Student: A lone tryptophan sits in this site on uracil-DNA glycosylase from Mesomycoplasma, among phenylalanines and charged residues. What meets it?

The target is MEYKNYQIYPEKQDLFRAIELTSLENLKIVIVGQDPYHQKGQADGLAFSSRAKILPPSLKNIFSEIKKSYPNFSKTDGNLQNWAKQGVLLLNTVLSVRESSPNSHEKIGWQTFSLNLINFILSNKKDIVFLILGQKAKTCLKNVDFSAQKVFFIHILRP

The starting 89-residue minibinder is MSKKEKELEKKREEFIEELQEIFAEFIKERGEKYKNDPEGFKKMIKKAKILYDVMMDAIEELYENGELSEEERKKRKKRMKKFFKKLKK

This is the structural model for those sequences.
Amino acid sequence: MEYKNYQIYPEKQDLFRAIELTSLENLKIVIVGQDPYHQKGQADGLAFSSRAKILPPSLKNIFSEIKKSYPNFSKTDGNLQNWAKQGVLLLNTVLSVRESSPNSHEKIGWQTFSLNLINFILSNKKDIVFLILGQKAKTCLKNVDFSAQKVFFIHILRP
Amino acid sequence: MSKKEKELEKKREEFIEELQEIFAEFIKERGEKYKNDPEGFKKMIKKAKILYDVMMDAIEELYENGELSEEERKKRKKRMKKFFKKLKK
Repeated sequence: MEYKNYQIYPEKQDLFRAIELTSLENLKIVIVGQDPYHQKGQADGLAFSSRAKILPPSLKNIFSEIKKSYPNFSKTDGNLQNWAKQGVLLLNTVLSVRESSPNSHEKIGWQTFSLNLINFILSNKKDIVFLILGQKAKTCLKNVDFSAQKVFFIHILRP
Repeated sequence: MSKKEKELEKKREEFIEELQEIFAEFIKERGEKYKNDPEGFKKMIKKAKILYDVMMDAIEELYENGELSEEERKKRKKRMKKFFKKLKK
């Protein structure tokens, strides 16, 4: 119904791309966002990653924060697939969205799926760094037990 | 149960059906892609197993939270098992 009646991002073939590109064996960092970019050409199945030529504001803010701590950071394109291949799981708590309708799939079951994925990771790995970006992601994960991990709550997406 | 809650439950059931179809397509496409690549196929099965396990646990949690009926829980778990079994063929 959703895919029949609406333009949904990311494309179906990219829906599970984060899990496909980042192996559990190589996992080092989990970056958690809220839902995909909702405009054509942006979302690519990895949280914050974009195929768009113009960087989305949230990704610009992430690069700016990195550069404050690592002045030699020089990445200018938005494609984060190499991070994913190197052990950074780029996971949204909501994995799909209607075009131009942010948070449109927030309440239909994605958060339960994403919480179960995160708990699966916690049951199989120790010493993972979790970077939780934004208030909606923080709220979604409020009851998760991160005691065996390092967790950072980062406020990049301010209204 | 309120009208708003019944509408959300129906939307959730429809979306889970769409997701199960997407999962089946993902499995089929990757099976064809890696049919002559044993190492790639092995890695793909491992990731499909993770998705399967996570989806099964999510279905159970939705049921335990009162967000799926027992009938829907059984239906969705049975379909996931069927899809994953086909992957191993």

Tutor: The binder's first helix covers target Trp110 and reaches the target's N-terminus, while its second lies along target Phe16, Phe113 and Asn116. Every structure and outcome here comes from prediction, not laboratory measurement. Each candidate is compared with the baseline, the best design so far.

Student: What about arginine 12 to glutamine with glutamate 18 to aspartate, in the first helix?

Tutor: That is predicted to be strongly damaging, and the binder has no reliable placement. In the baseline, Arg12 only grazes the target, but Glu18 hydrogen-bonds to the backbone of target Glu2 and Tyr3. The shorter aspartate may reach poorly, though either substitution could be responsible.

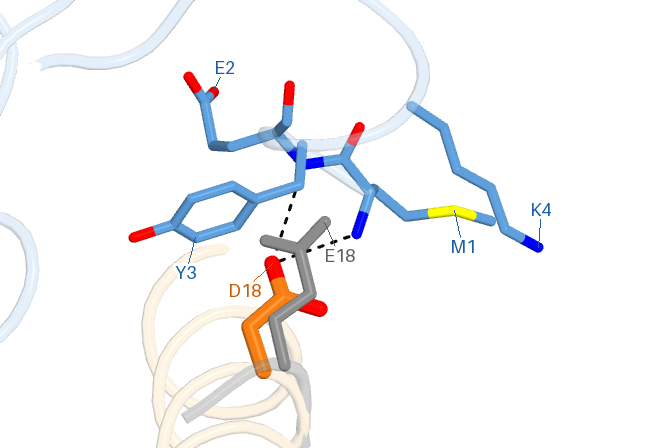
Glutamate 18 to aspartate near target Met1 through Lys4, with the old side chain gray, the new one orange and target residues blue. Dashes in these pictures mark polar contacts in a single prediction; only those that persist from model to model count as bonds in the text.

Student: And leucine 8 to glutamate with arginine 30 to lysine?

Tutor: The pair is predicted to be highly deleterious. Lys30 keeps the salt bridge to target Glu20, whereas Glu8 gives up leucine's contact with target Lys107. Perhaps that lysine's hydrocarbon stem prefers a nonpolar neighbor to an opposite charge.

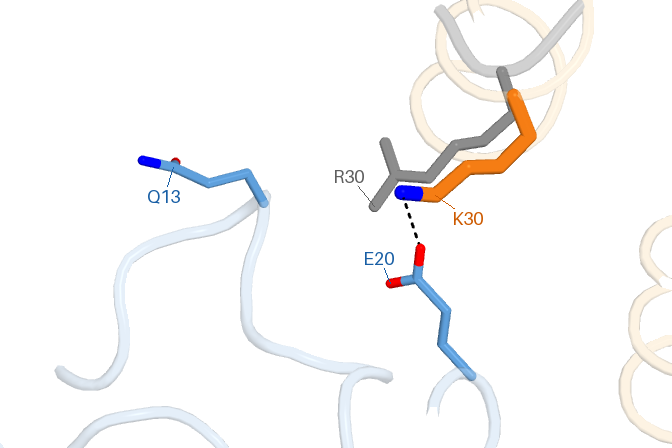
Arginine 30 to lysine beside target Gln13 and Glu20.

Student: Arginine 12 to leucine, plus phenylalanine 26 to asparagine?

Tutor: Severe damage is predicted, with the binder's position left uncertain. Phe26 rests against target Glu20 in the baseline, and a small amide may cover it poorly. Losing arginine could matter too.

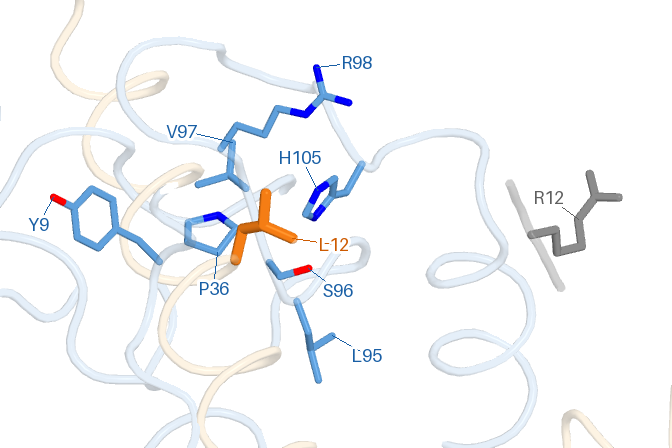
Arginine 12 to leucine, overlaid on the earlier pose, with target residues including Ser96, Arg98 and His105.

Student: How do leucine 8 to asparagine and methionine 55 to asparagine fare?

Tutor: They are predicted to be very damaging, and no dependable arrangement emerges. Met55, in the second helix, lies against target Phe16 and Phe113, rings that offer an amide little. Leu8's nonpolar contact is at stake as well.

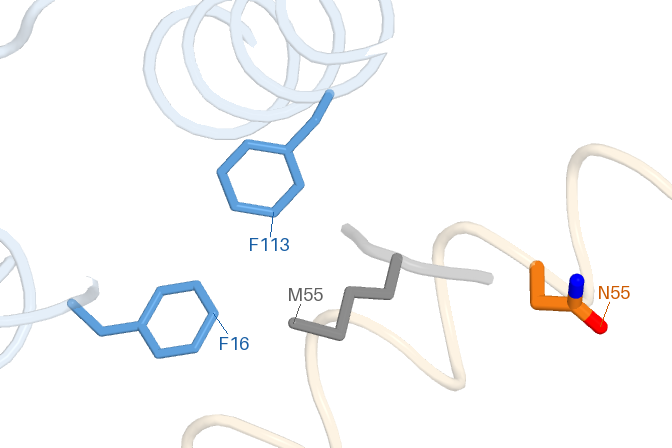
Methionine 55 to asparagine, overlaid on the earlier pose, near target Phe16 and Phe113.

Student: What of phenylalanine 15 to tyrosine with valine 54 to isoleucine?

Tutor: These are predicted to be strongly deleterious, leaving the docking unresolved. In the baseline, Phe15 meets target Ile108 and Trp110, and Val54 nestles among target Phe113, Asn116, Leu117 and Phe120. An extra hydroxyl or carbon may crowd either spot.

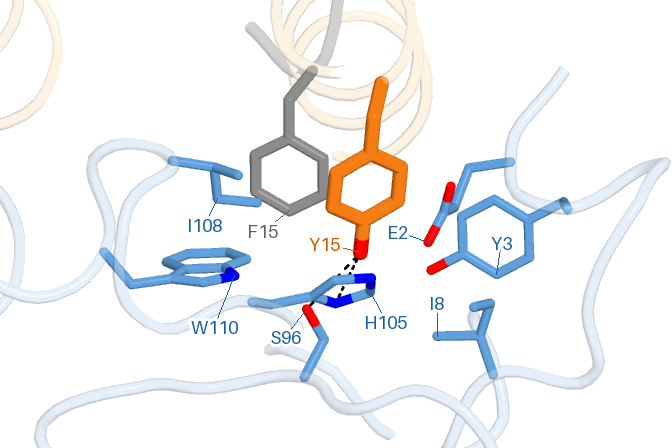
Phenylalanine 15 to tyrosine among target residues including Tyr3, His105, Ile108 and Trp110.

Student: Isoleucine 22 to valine, together with aspartate 57 to leucine?

Tutor: A heavily damaging effect is predicted. Val22 keeps target Tyr3 and Leu15 while trading Lys12 for Phe16. Leu57 still touches target Asn116. That polar neighbor may prefer aspartate, but the contacts do not explain so large a drop.

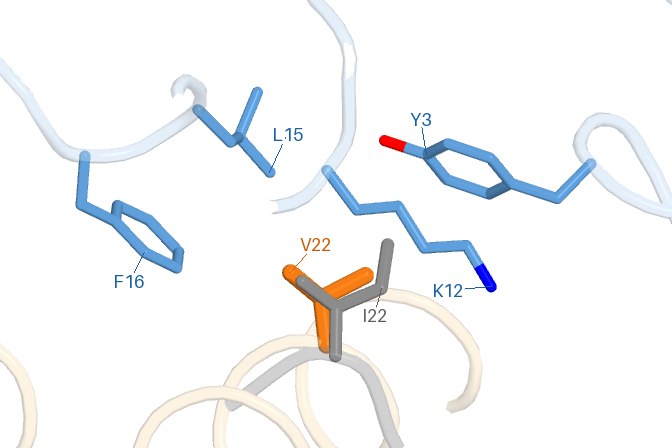
Isoleucine 22 to valine near target Tyr3, Lys12, Leu15 and Phe16.

Student: Suppose the second helix takes leucine 51 to isoleucine and alanine 58 to serine.

Tutor: That is predicted to be beneficial, and becomes the baseline. Ile51 retains leucine's contacts with target Phe16 and Ile19. Alanine leaned on target Thr112 and Phe113; serine hydrogen-bonds to target Asn116, a plausible but unisolated source of the gain. Binder Val54 loses target Phe120, apparently an affordable loss.

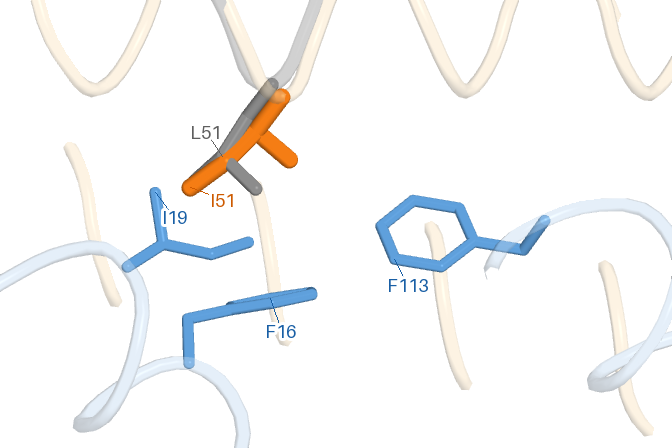
Leucine 51 to isoleucine beside target Phe16, Ile19 and Phe113.

Student: Then arginine 30 to histidine with methionine 55 to phenylalanine?

Tutor: This candidate is predicted to be deleterious. Arg30 had a salt bridge to target Glu20 and a hydrogen bond to the backbone of target Gln13; histidine reaches only Glu20, hydrogen-bonding to it. Phe55 keeps target Phe113 but loses Phe16, and binder Phe26 leaves target Glu20. Rings may fit less well than long, flexible chains here.

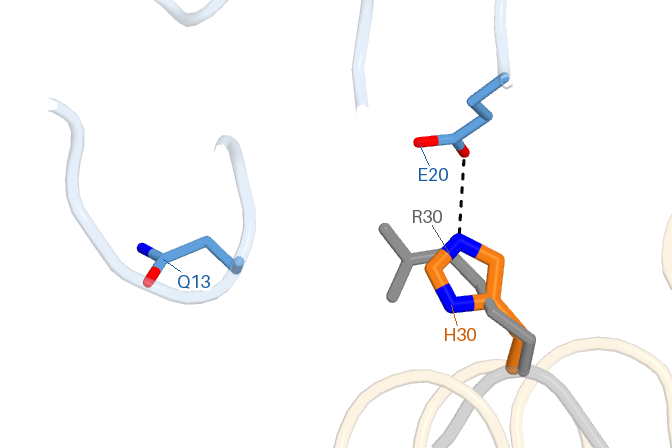
Arginine 30 to histidine near target Gln13 and Glu20.

Student: What about glutamine 20 to asparagine, isoleucine 22 to valine and phenylalanine 83 to isoleucine?

Tutor: The combination is predicted to be advantageous, and all three carry forward. Binder positions 20 and 83 make no lasting target contact. Val22 holds target Tyr3 and Lys12 but releases Leu15, binder Met55 loses target Phe16, and binder Glu25 gains a salt bridge to target Lys12, which may help. Since valine is acceptable here, suspicion for the earlier drop shifts toward Leu57.

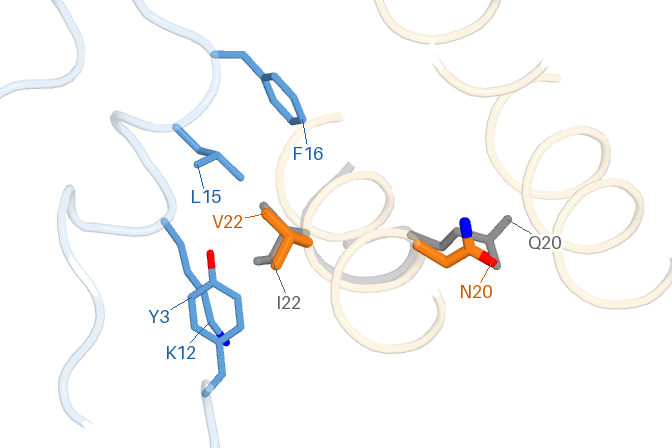
Isoleucine 22 to valine and glutamine 20 to asparagine, with target Tyr3, Lys12, Leu15 and Phe16.

Student: And glutamate 9 to methionine with glutamate 72 to valine?

Tutor: A benefit is predicted, so both join the baseline. Neither position, in the first and third helices respectively, steadily touches the target before or after. Binder Glu14 now meets target Met1, and binder Lys47 meets target Ser23. Any effect is presumably indirect.

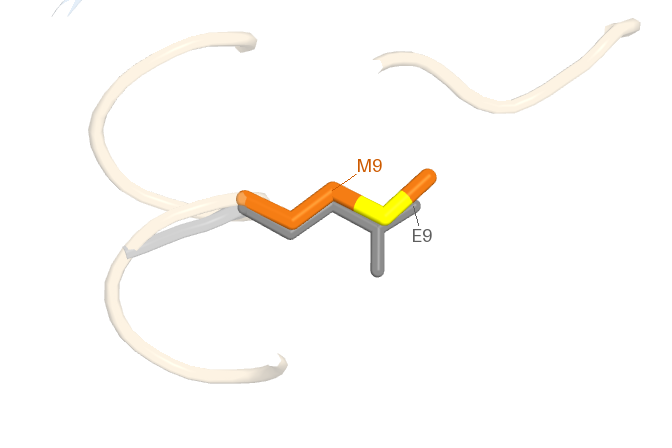
Glutamate 9 to methionine, with no target residue near enough to draw.

Student: Glutamate 18 to leucine, plus glutamate 25 to methionine?

Tutor: These are predicted to be severely damaging. Glu18 hydrogen-bonds to the backbone of target Glu2, Tyr3 and Lys4; leucine cannot, and merely touches Tyr3. Met25 stays against target Lys12 without the salt bridge. Binder Phe15 also loses target Glu2, Tyr3 and His105, suggesting that the N-terminus is less well held.

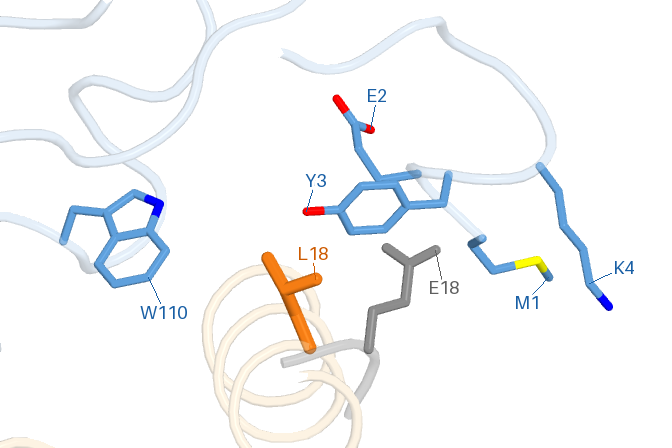
Glutamate 18 to leucine near target Met1 through Lys4 and Trp110.

Student: How about glutamate 18 to aspartate, lysine 46 to leucine and serine 58 to aspartate?

Tutor: Together they are predicted to be highly deleterious. Asp18 bonds to the backbone of target Met1 and Glu2 instead, and binder Phe15 sheds the same contacts again. Leu46 forfeits the salt bridge to target Glu25. Asp58 swaps the bond to target Asn116 for one to Phe113's backbone. Any of these could contribute.

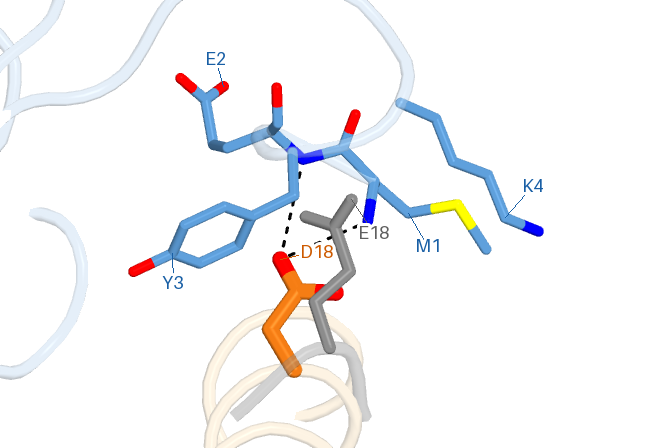
Glutamate 18 to aspartate beside target Met1, Glu2, Tyr3 and Lys4.

Student: Glutamate 14 to aspartate with lysine 47 to glutamate?

Tutor: They are predicted to be neutral, and the baseline stays. Asp14 still touches target Met1. Glu47 loses lysine's bonds to the backbone of target Ile19 and Glu20, and brings a like charge near Glu20. Binder Lys43 picks up a bond to that residue's backbone, possibly compensating.

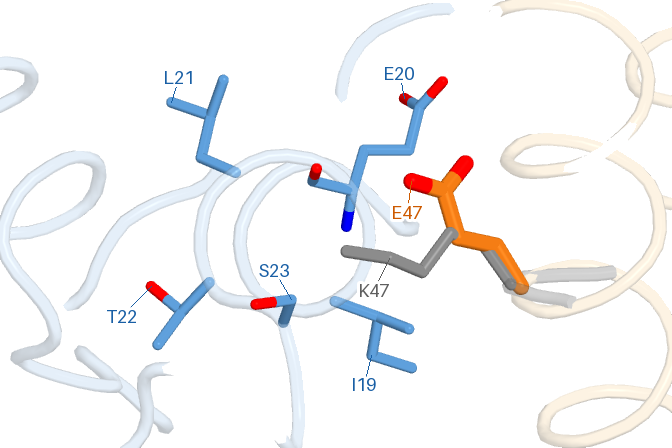
Lysine 47 to glutamate alongside target Ile19 through Ser23.

Student: What of glutamate 14 to glutamine, leucine 19 to valine and glutamate 61 to arginine?

Tutor: All three together are predicted to be tolerated, with no gain to carry forward. Gln14 keeps target Met1, and Val19 keeps target Trp110. Arg61 stays against target Thr112 but drops the hydrogen bond to Asn116. New contacts, binder Phe23 with target Phe16 and binder Ser58 with target Phe113, may offset that.

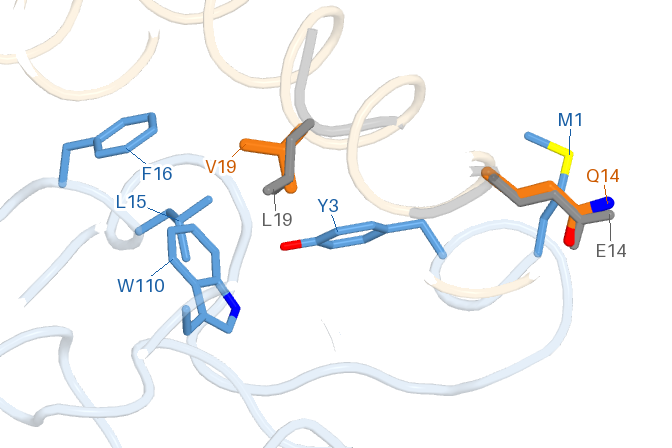
Leucine 19 to valine and glutamate 14 to glutamine, with target residues including Met1 and Trp110.

Student: And arginine 12 to asparagine with valine 22 to threonine?

Tutor: That candidate is predicted to be damaging. Baseline Arg12 bonds to the backbone of target Lys107 and touches Ile108; asparagine bonds to the backbone of target Gly109 instead. The more polar Thr22 leaves target Tyr3 and Lys12 for Leu15, and binder Phe15 again loses target Glu2, Tyr3 and His105. The first helix may sit differently.

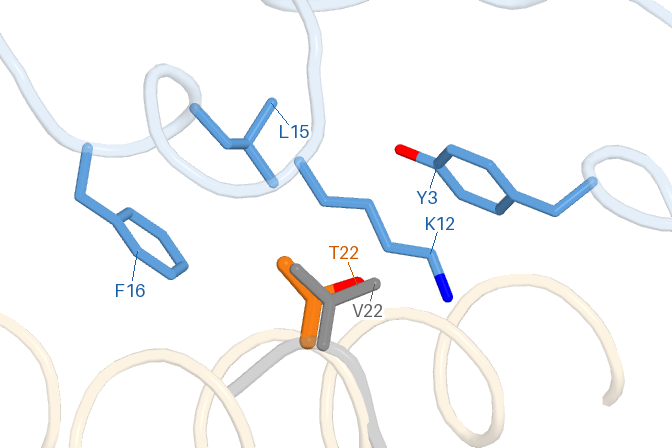
Valine 22 to threonine near target Tyr3, Lys12, Leu15 and Phe16.

Student: Leucine 8 to tryptophan, with glutamate 14 to glutamine?

Tutor: The predicted effect is neutral, leaving the baseline unchanged. Trp8 keeps target Lys107 and adds Ile108, and Gln14 stays on target Met1, while binder Lys46 loses its salt bridge to target Glu25. Position 8 seems to have room for a large nonpolar side chain.

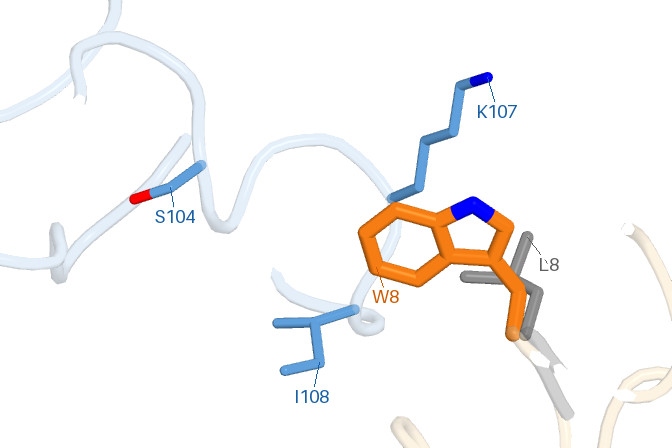
Leucine 8 to tryptophan near target Ser104, Lys107 and Ile108.

Student: Which design is best overall?

Tutor: The one carrying Met9, Asn20, Val22, Ile51, Ser58, Val72 and Ile83. It is predicted to be far better than the start, with a confidently modelled interface.

Its sequence is MSKKEKELMKKREEFIEELNEVFAEFIKERGEKYKNDPEGFKKMIKKAKIIYDVMMDSIEELYENGELSEEVRKKRKKRMKKIFKKLKK

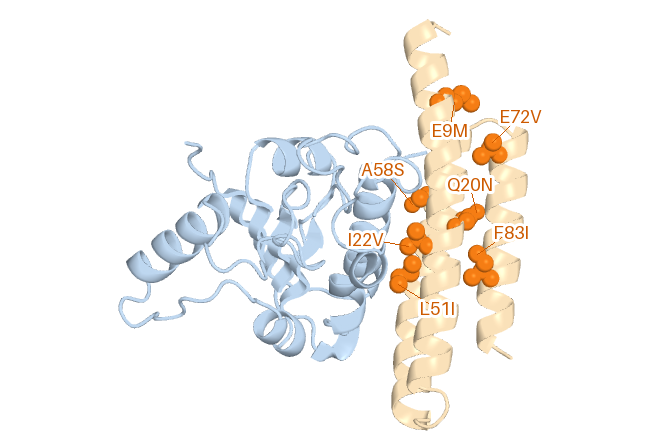
The final complex, with the target pale blue, the binder pale orange and side chains that differ from the start as orange spheres.

Student: So what does this target want from a binder?

Tutor: Substitutions always come in groups, so individual preferences are inferences. In the binder's first helix, the predictions favor Glu18 for the target's N-terminal backbone, Phe15 and an aliphatic residue at 19 against target Trp110, and nonpolar side chains at 8, 22 and 26. They favor Arg12 reaching the backbone of target Lys107, Glu25 pairing with target Lys12, and Arg30 with target Glu20.

In the second helix, they favor Ile51, Val54 and Met55 over the target's phenylalanine patch, with a small hydrogen-bonding Ser58 by target Asn116. Binder positions 14, 47 and 61 look more forgiving. The predictions argue against shortening Glu18 or removing its carboxylate, putting polar groups at the nonpolar contacts, enlarging positions 15 and 54 together, or placing leucine at 57.